The target was a DUF2513 domain-containing protein. The site was a mostly helical surface with an adjoining loop, where hydrophobic side chains sat among many charged ones.

Target sequence: MELKYELIRQVLLVVESKKDLRNFLDLEDIYVDIDSDRYSKDDVAYTLLKSRDAGLIDAQPIKGTELSSFMIGHLTFTGHEFLNSVADDTVWEETKSKASKLKSVTLPVLQQLAVSIMNKQLGLE

The starting binder was a nanobody: EVQLVESGGGLVQAGGSLRLSCVASGINVEDRNIAWYRQPPGNERDWVATIFLRLKTYADSVKGRFTVSRDNAKNTLYLQMNSLEPEDTATYYCWDNRNKIWGQGTLVTVSS

Backbone model:
């Protein structure tokens, strides 16, 4: 299963937009607002798993026979920081460009690249 | 009932500009994932651009030339198309992802 960079932004944005303090989200809550013509439920589930592994969201897969079962919480601080960086198209395009030159880039590396590029644009380095 | 009505298509010379509109009813464009697609003659529909909340994304073939935007007060989306090329000739559609609704389309023809 390949990590789809554009889907990362959409998934995090949907979590940010829908999450409230009272309720958890599930996979279907995310998928209804994803470009379903371009991405499958499996793509979304994989992106959620990798986003959790990278510390961008609080999410837990629910044990059982359904891979689409999740308990999705909030974006973490790191998740908000990443989303705010890559919501800027200039930062995002440069992030993808640098990531493509590295063959195999994990989501934590992609997150670190995005934040570094944003900091450079702001003059913080 | 949800409806999307595209307009603003027409004939334009290469290098020219055109602004498409997509007027929505039955939904609020402010909080929806809405996309522009295009269907070149004799070909499949291709994704062009998406707007969702603060996120705007574009197909590689249109980056830097096309800009998607919305006017929440008019419940309308726009596609500003600049530096048009003959390859941009297509019928352009709005797509509401959640409801799986297409507009009727508006034809853009770019002549050499």
């Amino acid at each position: 299963m390949e990590l789809k960079y554009e889907l990362i932004r959409q998934v995090l944005l949907v979590v940010e937009s829908k999450k409230d303090l009272r309720n958890f989200l599930d996979l279907e809550d995310i998928y209804v607002d994803i470009d379903s013509d371009r991405y499958s439920k499996d793509d979304v589930a994989y992106t959620l798993l990798k986003s959790r592994d990278a510390g961008l969201i609080d999410a837990q897969p629910i044990k059982g026979t359904e891979l689409s079962s999740f308990m999705i919480g909030h974006l973490t601080f790191t998740g908000h920081e990443f989303l705010n960086s890559v919501a800027d198209d200039t930062v995002w395009e440069e992030t993808k460009s640098k990531a493509s030159k590295l063959k195999s880039v994990t989501l934590p590396v992609l997150q670190q690249l995005a934040v570094s590029i944003m900091n450079k644009q702001l003059g913080l380095e | 009932e949800v409806q999307l009505v595209e307009s603003g298509g027409g004939l334009v010379q290469a290098g020219g500009s055109l602004r498409l509109s997509c007027v929505a009813s039955g939904i609020n464009v402010e909080d929806r994932n809405i996309a522009w697609y295009r269907q070149p003659p004799g070909n499949e529909r291709d994704w062009v651009a998406t707007i969702f909340l603060r996120l705007k994304t574009y197909a590689d073939s249109v980056k830097g030339r096309f800009t998607v935007s919305r006017d929440n007060a008019k419940n309308t989306l726009y596609l500003q198309m600049n530096s048009l090329e003959p390859e941009d000739t297509a019928t352009y559609y709005c797509w509401d992802n959640r409801n799986k609704i297409w507009g009727q389309g508006t034809l853009v023809t770019v002549s050499s």

Residues are numbered sequentially along each chain, not by an antibody scheme. All structures and binding outcomes here were computed, not measured.

My read on the first mutant, L53K with K56T in CDR2, was a predicted gain in affinity over the start. Lys53 lay against target Leu13 as the leucine had, and Thr56, like the lysine before it, only grazed target Arg9 and Asp89. Nearby, binder Thr50 gained a hydrogen bond to target Asp35, and binder Thr57 met target Glu6. Both mutations were carried forward, with their separate contributions unresolved.

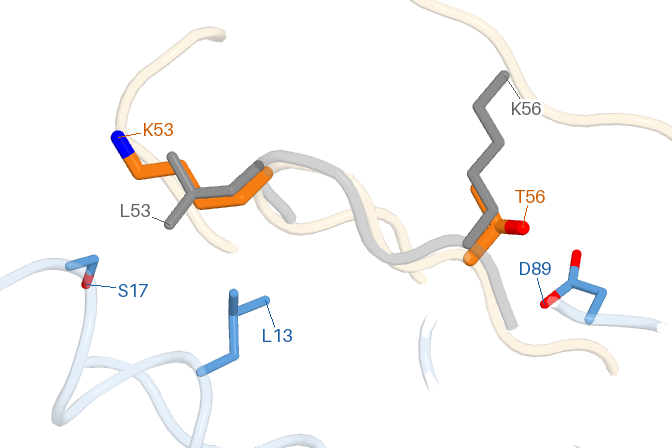
L53K and K56T near target Leu13, Ser17 and Asp89, with old side chains gray, new ones orange and target residues blue. In every panel, a dashed line is a polar contact in that particular model; the text goes by what most predictions agree on, which may be fewer bonds.

Given N33W and K53H, the model expected greatly diminished binding. Asn33 in CDR1 had hydrogen-bonded to target Asp35 and the backbone of target Asp33, while Lys53 had touched target Leu13. The mutant could not be placed reliably. Tryptophan may have been too bulky, but either mutation could have been responsible.

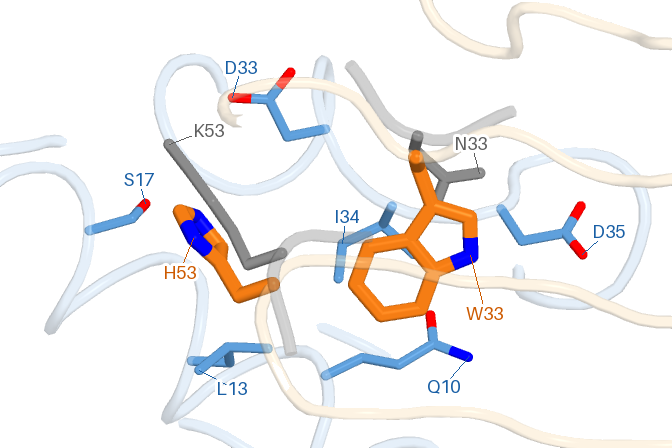
N33W and K53H with target Gln10, Leu13, Ser17 and Asp33 to Asp35.

Introducing the reversion K53L brought a steep decline in predicted binding. Both side chains rested on target Leu13, and a lost contact between binder Arg98 and target Val32 hardly explained the drop. Still, with Thr56 in place, Lys53 clearly mattered to the prediction.

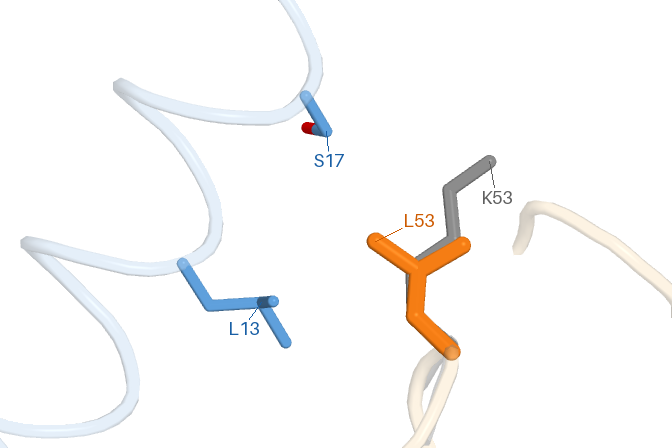
K53L beside target Leu13 and Ser17.

Relative to the running best, N33S seemed to leave modelled complex formation unaffected. Serine only brushed target Asp33, giving up the asparagine's hydrogen bonds, and those from binder Tyr37 and Thr50 went too. These bonds were apparently dispensable, but with nothing gained, Asn33 stayed.

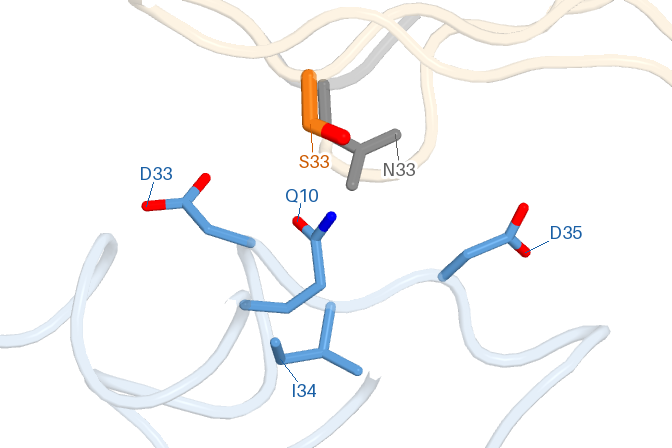
N33S near target Gln10, Asp33, Ile34 and Asp35.

I read T57D in CDR2 as a probable gain in computed affinity. Aspartate kept the threonine's contact with target Glu6 and added a salt bridge to target Arg38. That pairing presumably outweighed repulsion from Glu6 and the loss of hydrogen bonds from binder Tyr37 and Thr50. Binder Leu55 also reached target Gln10, and this mutant became the running best.

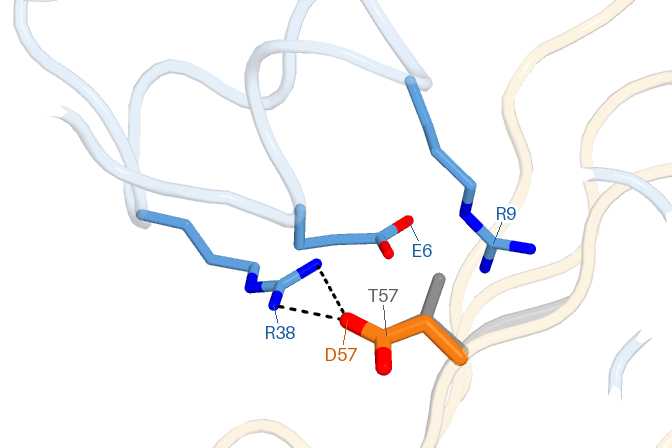
T57D among target Glu6, Arg9 and Arg38.

With F52S, the model expected far weaker binding. The ring of Phe52 in CDR2 had covered target Leu13, Val14 and Asp33, and without it no dependable pose emerged. A small, polar serine probably could not bury that hydrophobic patch.

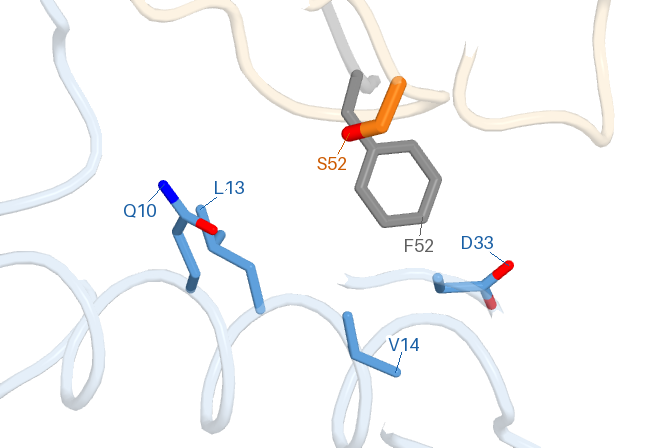
F52S with target Gln10, Leu13, Val14 and Asp33.

Making E30D in CDR1 produced no real shift in predicted binding. Neither acid held a lasting contact with the target, which likely explained why shortening the side chain mattered so little. Glu30 was retained.

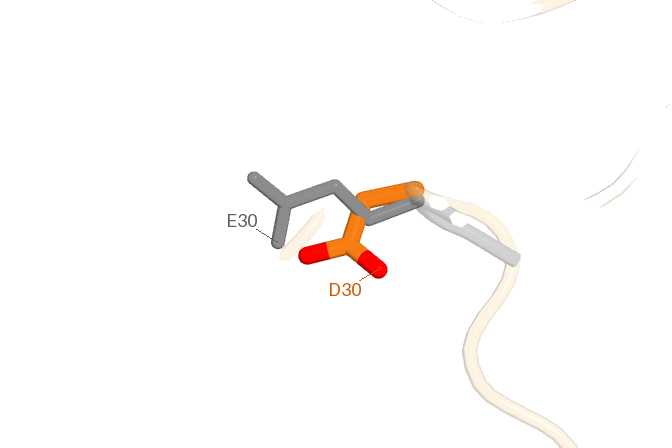
E30D, with no target residue close enough to draw.

Compared with the running best, T50M in CDR2 appeared neither to help nor to hinder modelled complex formation. Threonine by now only skimmed target Arg38, and methionine merely skimmed that residue and target Gln10. The longer side chain found no substantial packing and was not kept.

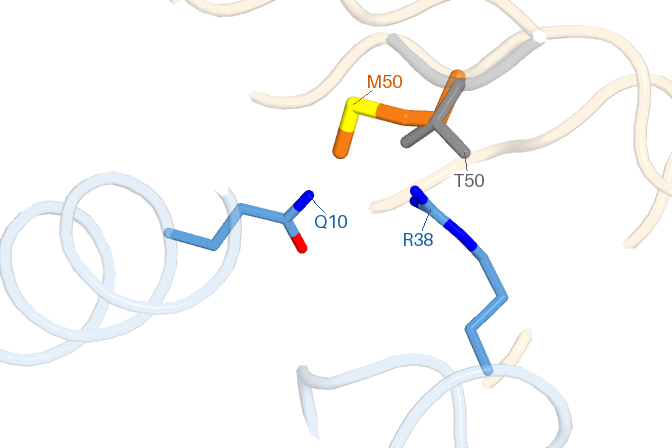
T50M near target Gln10 and Arg38.

My reading of N33E was a large predicted loss of affinity. Binder Asn33 had bonded to the backbone of target Asp33, whereas the glutamate mutant had no trustworthy placement. Extra length and a negative charge plausibly sat badly beside target Asp33 and Asp35.

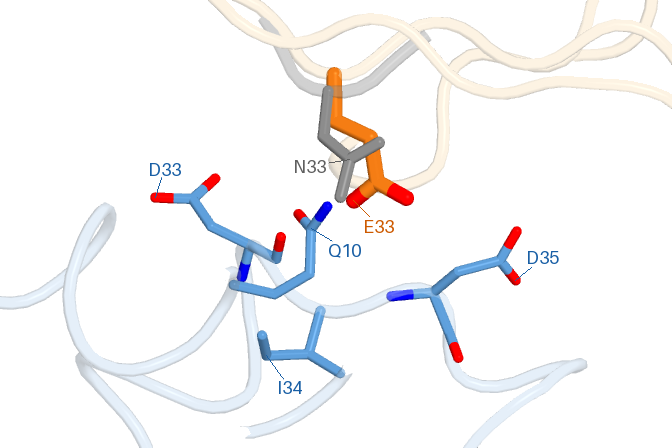
N33E laid onto the earlier design's pose, near target Gln10 and Asp33 to Asp35.

Given R54H in CDR2, expected binding fell sharply. Arginine had formed a salt bridge with target Glu16, hydrogen-bonded to target Asn84 and leaned on target Leu83 and Ala87. The model found no convincing complex with histidine, which is shorter and mostly neutral, and probably could not span those partners.

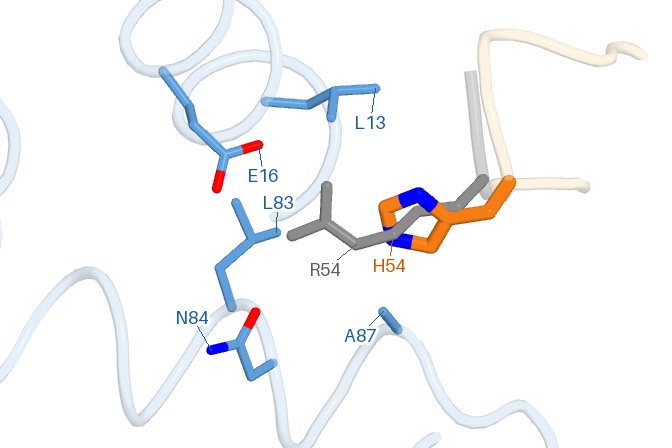
R54H laid onto the earlier design's pose, with target Glu16, Leu83, Asn84 and Ala87.

Introducing N33D and D57P together gave a severe decline in predicted binding. Binder Asn33's bond to the target backbone and Asp57's salt bridge to target Arg38 gave way to an uncertain pose. The new acid may have repelled the target's aspartates, or proline may have hurt by removing a charge and constraining the backbone. The effects could not be separated.

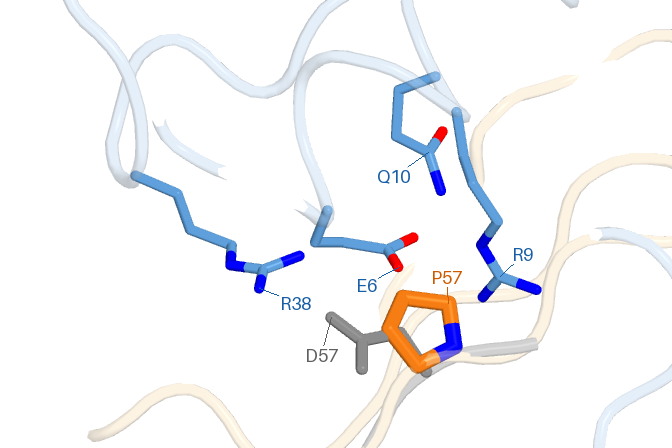
D57P laid onto the earlier design's pose, near target Glu6, Arg9, Gln10 and Arg38.

Against the running best, R98K in CDR3 seemed to leave computed complex formation about the same. Lysine preserved the salt bridge to target Asp33 without arginine's close approach to target Lys18, while packing shifted elsewhere. Either positive side chain apparently served, and Arg98 remained.

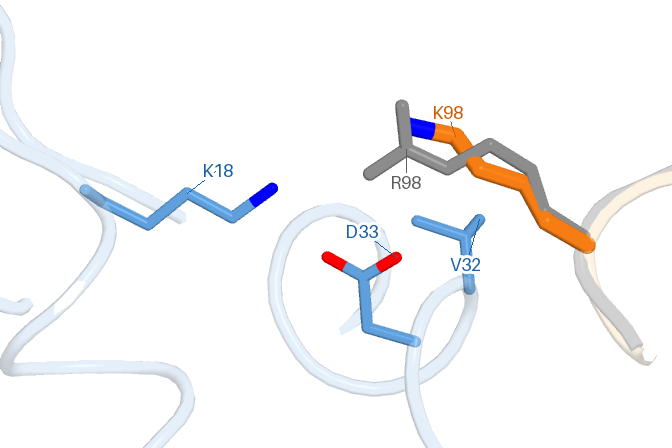
R98K beside target Lys18, Val32 and Asp33.

I read R54G with L55F as a major loss in modelled affinity. Glycine removed the side chain that had paired with target Glu16, and phenylalanine replaced a CDR2 leucine nestled among target Arg9, Gln10, Leu13 and Ala87. No reliable pose resulted. Losing the arginine might have been enough, so the ring's own effect stayed unknown.

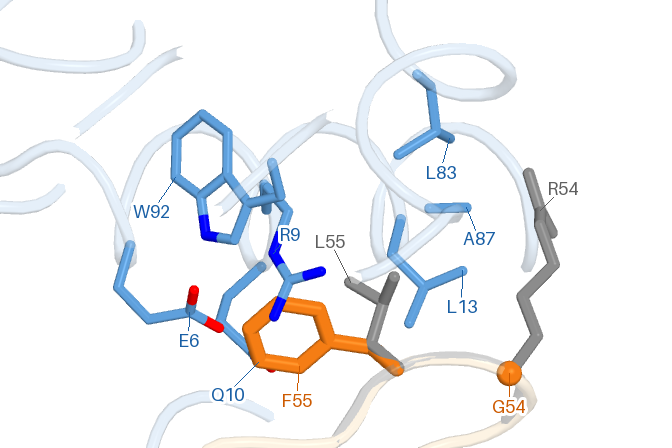
R54G and L55F laid onto the earlier design's pose, with target Arg9, Gln10, Leu13, Leu83 and Ala87.

For L55K, the model expected much poorer binding. Leucine's packing around target Leu13 and Ala87 was replaced by no well-defined arrangement. The likely cost was burying a charge in a largely nonpolar spot, next to the positive target Arg9.

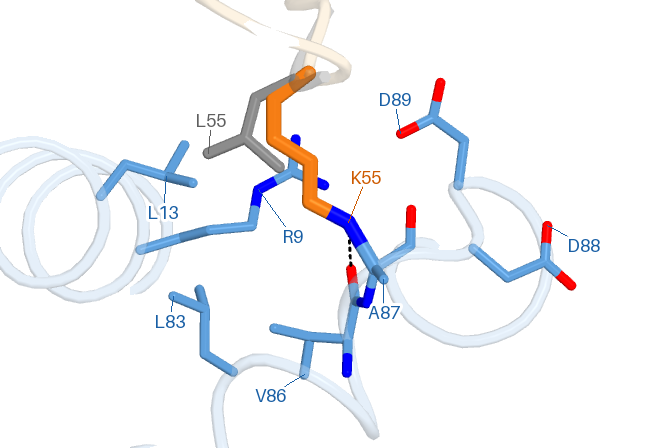
L55K among target Arg9, Leu13, Leu83 and Ala87.

Putting N97V into CDR3 brought an improvement in predicted binding. Asparagine had hydrogen-bonded to the target backbone at Val32, Ile34 and Ser36 and touched target Asp35. Valine instead lay along target Asp33, Ile34 and Asp35, and binder Lys53 gained contact with target Ser17. Polar groups must shed water to bond at an interface, so a compact nonpolar fit may have been the better bargain. This became the running best.

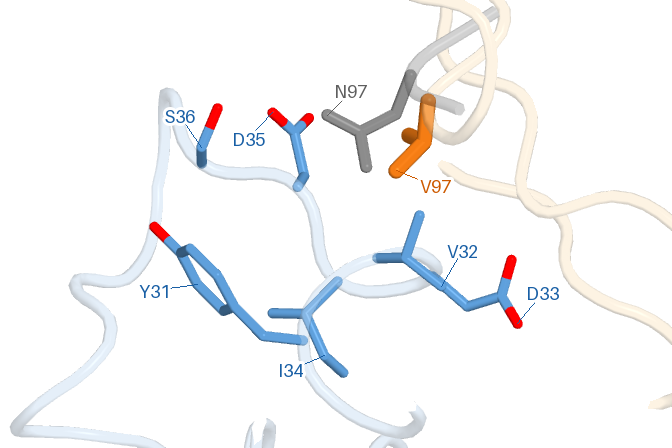
N97V alongside target Tyr31 through Ser36.

Relative to that design, the paired reversions T56K and V97N seemed to disfavor modelled complex formation. Lys56 kept a backbone hydrogen bond to target Arg9 but lacked the bond that Thr56 by then made to target Asp89. Asn97 recovered its bonds to the target backbone at the expense of valine's broader packing. Undoing N97V could alone have explained the decline, leaving threonine's contribution uncertain.

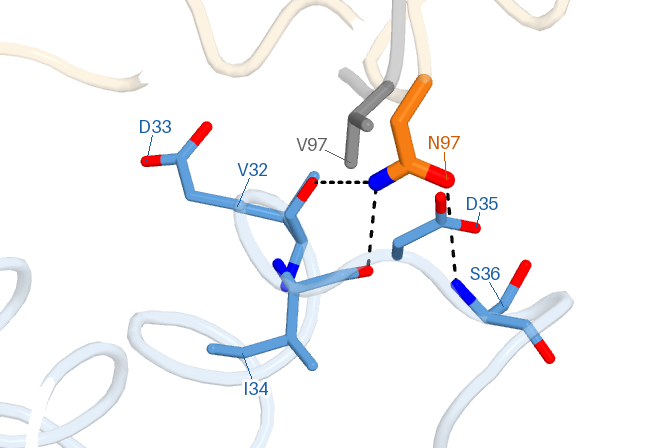
V97N alongside target Val32 through Ser36.

The best design overall carried L53K, K56T, T57D and N97V. It had a confidently modelled interface and was predicted to bind far better than the start.

Final sequence: EVQLVESGGGLVQAGGSLRLSCVASGINVEDRNIAWYRQPPGNERDWVATIFKRLTDYADSVKGRFTVSRDNAKNTLYLQMNSLEPEDTATYYCWDVRNKIWGQGTLVTVSS

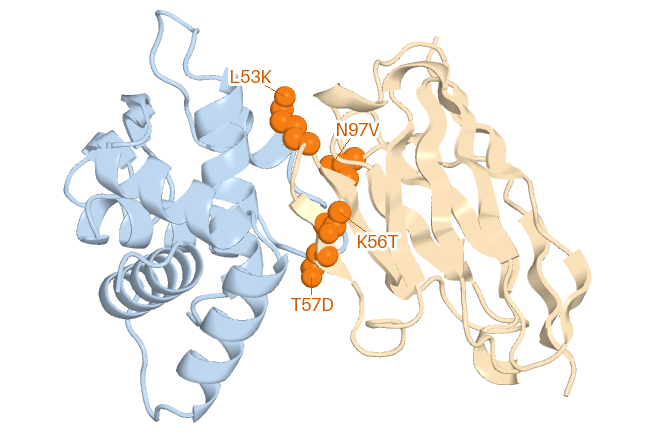
The final complex, with the target pale blue, the binder pale orange and side chains that differ from the start as orange spheres.

The predictions favored an interface built around CDR2: aromatic Phe52 over target Leu13 and Val14, long, positive Arg54 reaching target Glu16 and Asn84, and nonpolar Leu55 against target Leu13 and Ala87. Around that core, they preferred lysine to leucine at binder position 53, accompanied by Thr56, and an aspartate at 57 facing target Arg38. In CDR3, they favored compact, hydrophobic Val97 along the target's loop and accepted arginine or lysine at 98 opposite target Asp33.

The mutations tried at binder positions 30 and 50 made little difference, while position 33 did best with a small, neutral asparagine or serine. The predictions argued against an acid there, and possibly a bulky ring, as well as against shrinking Phe52, replacing Arg54 with something short or putting a positive charge in place of Leu55.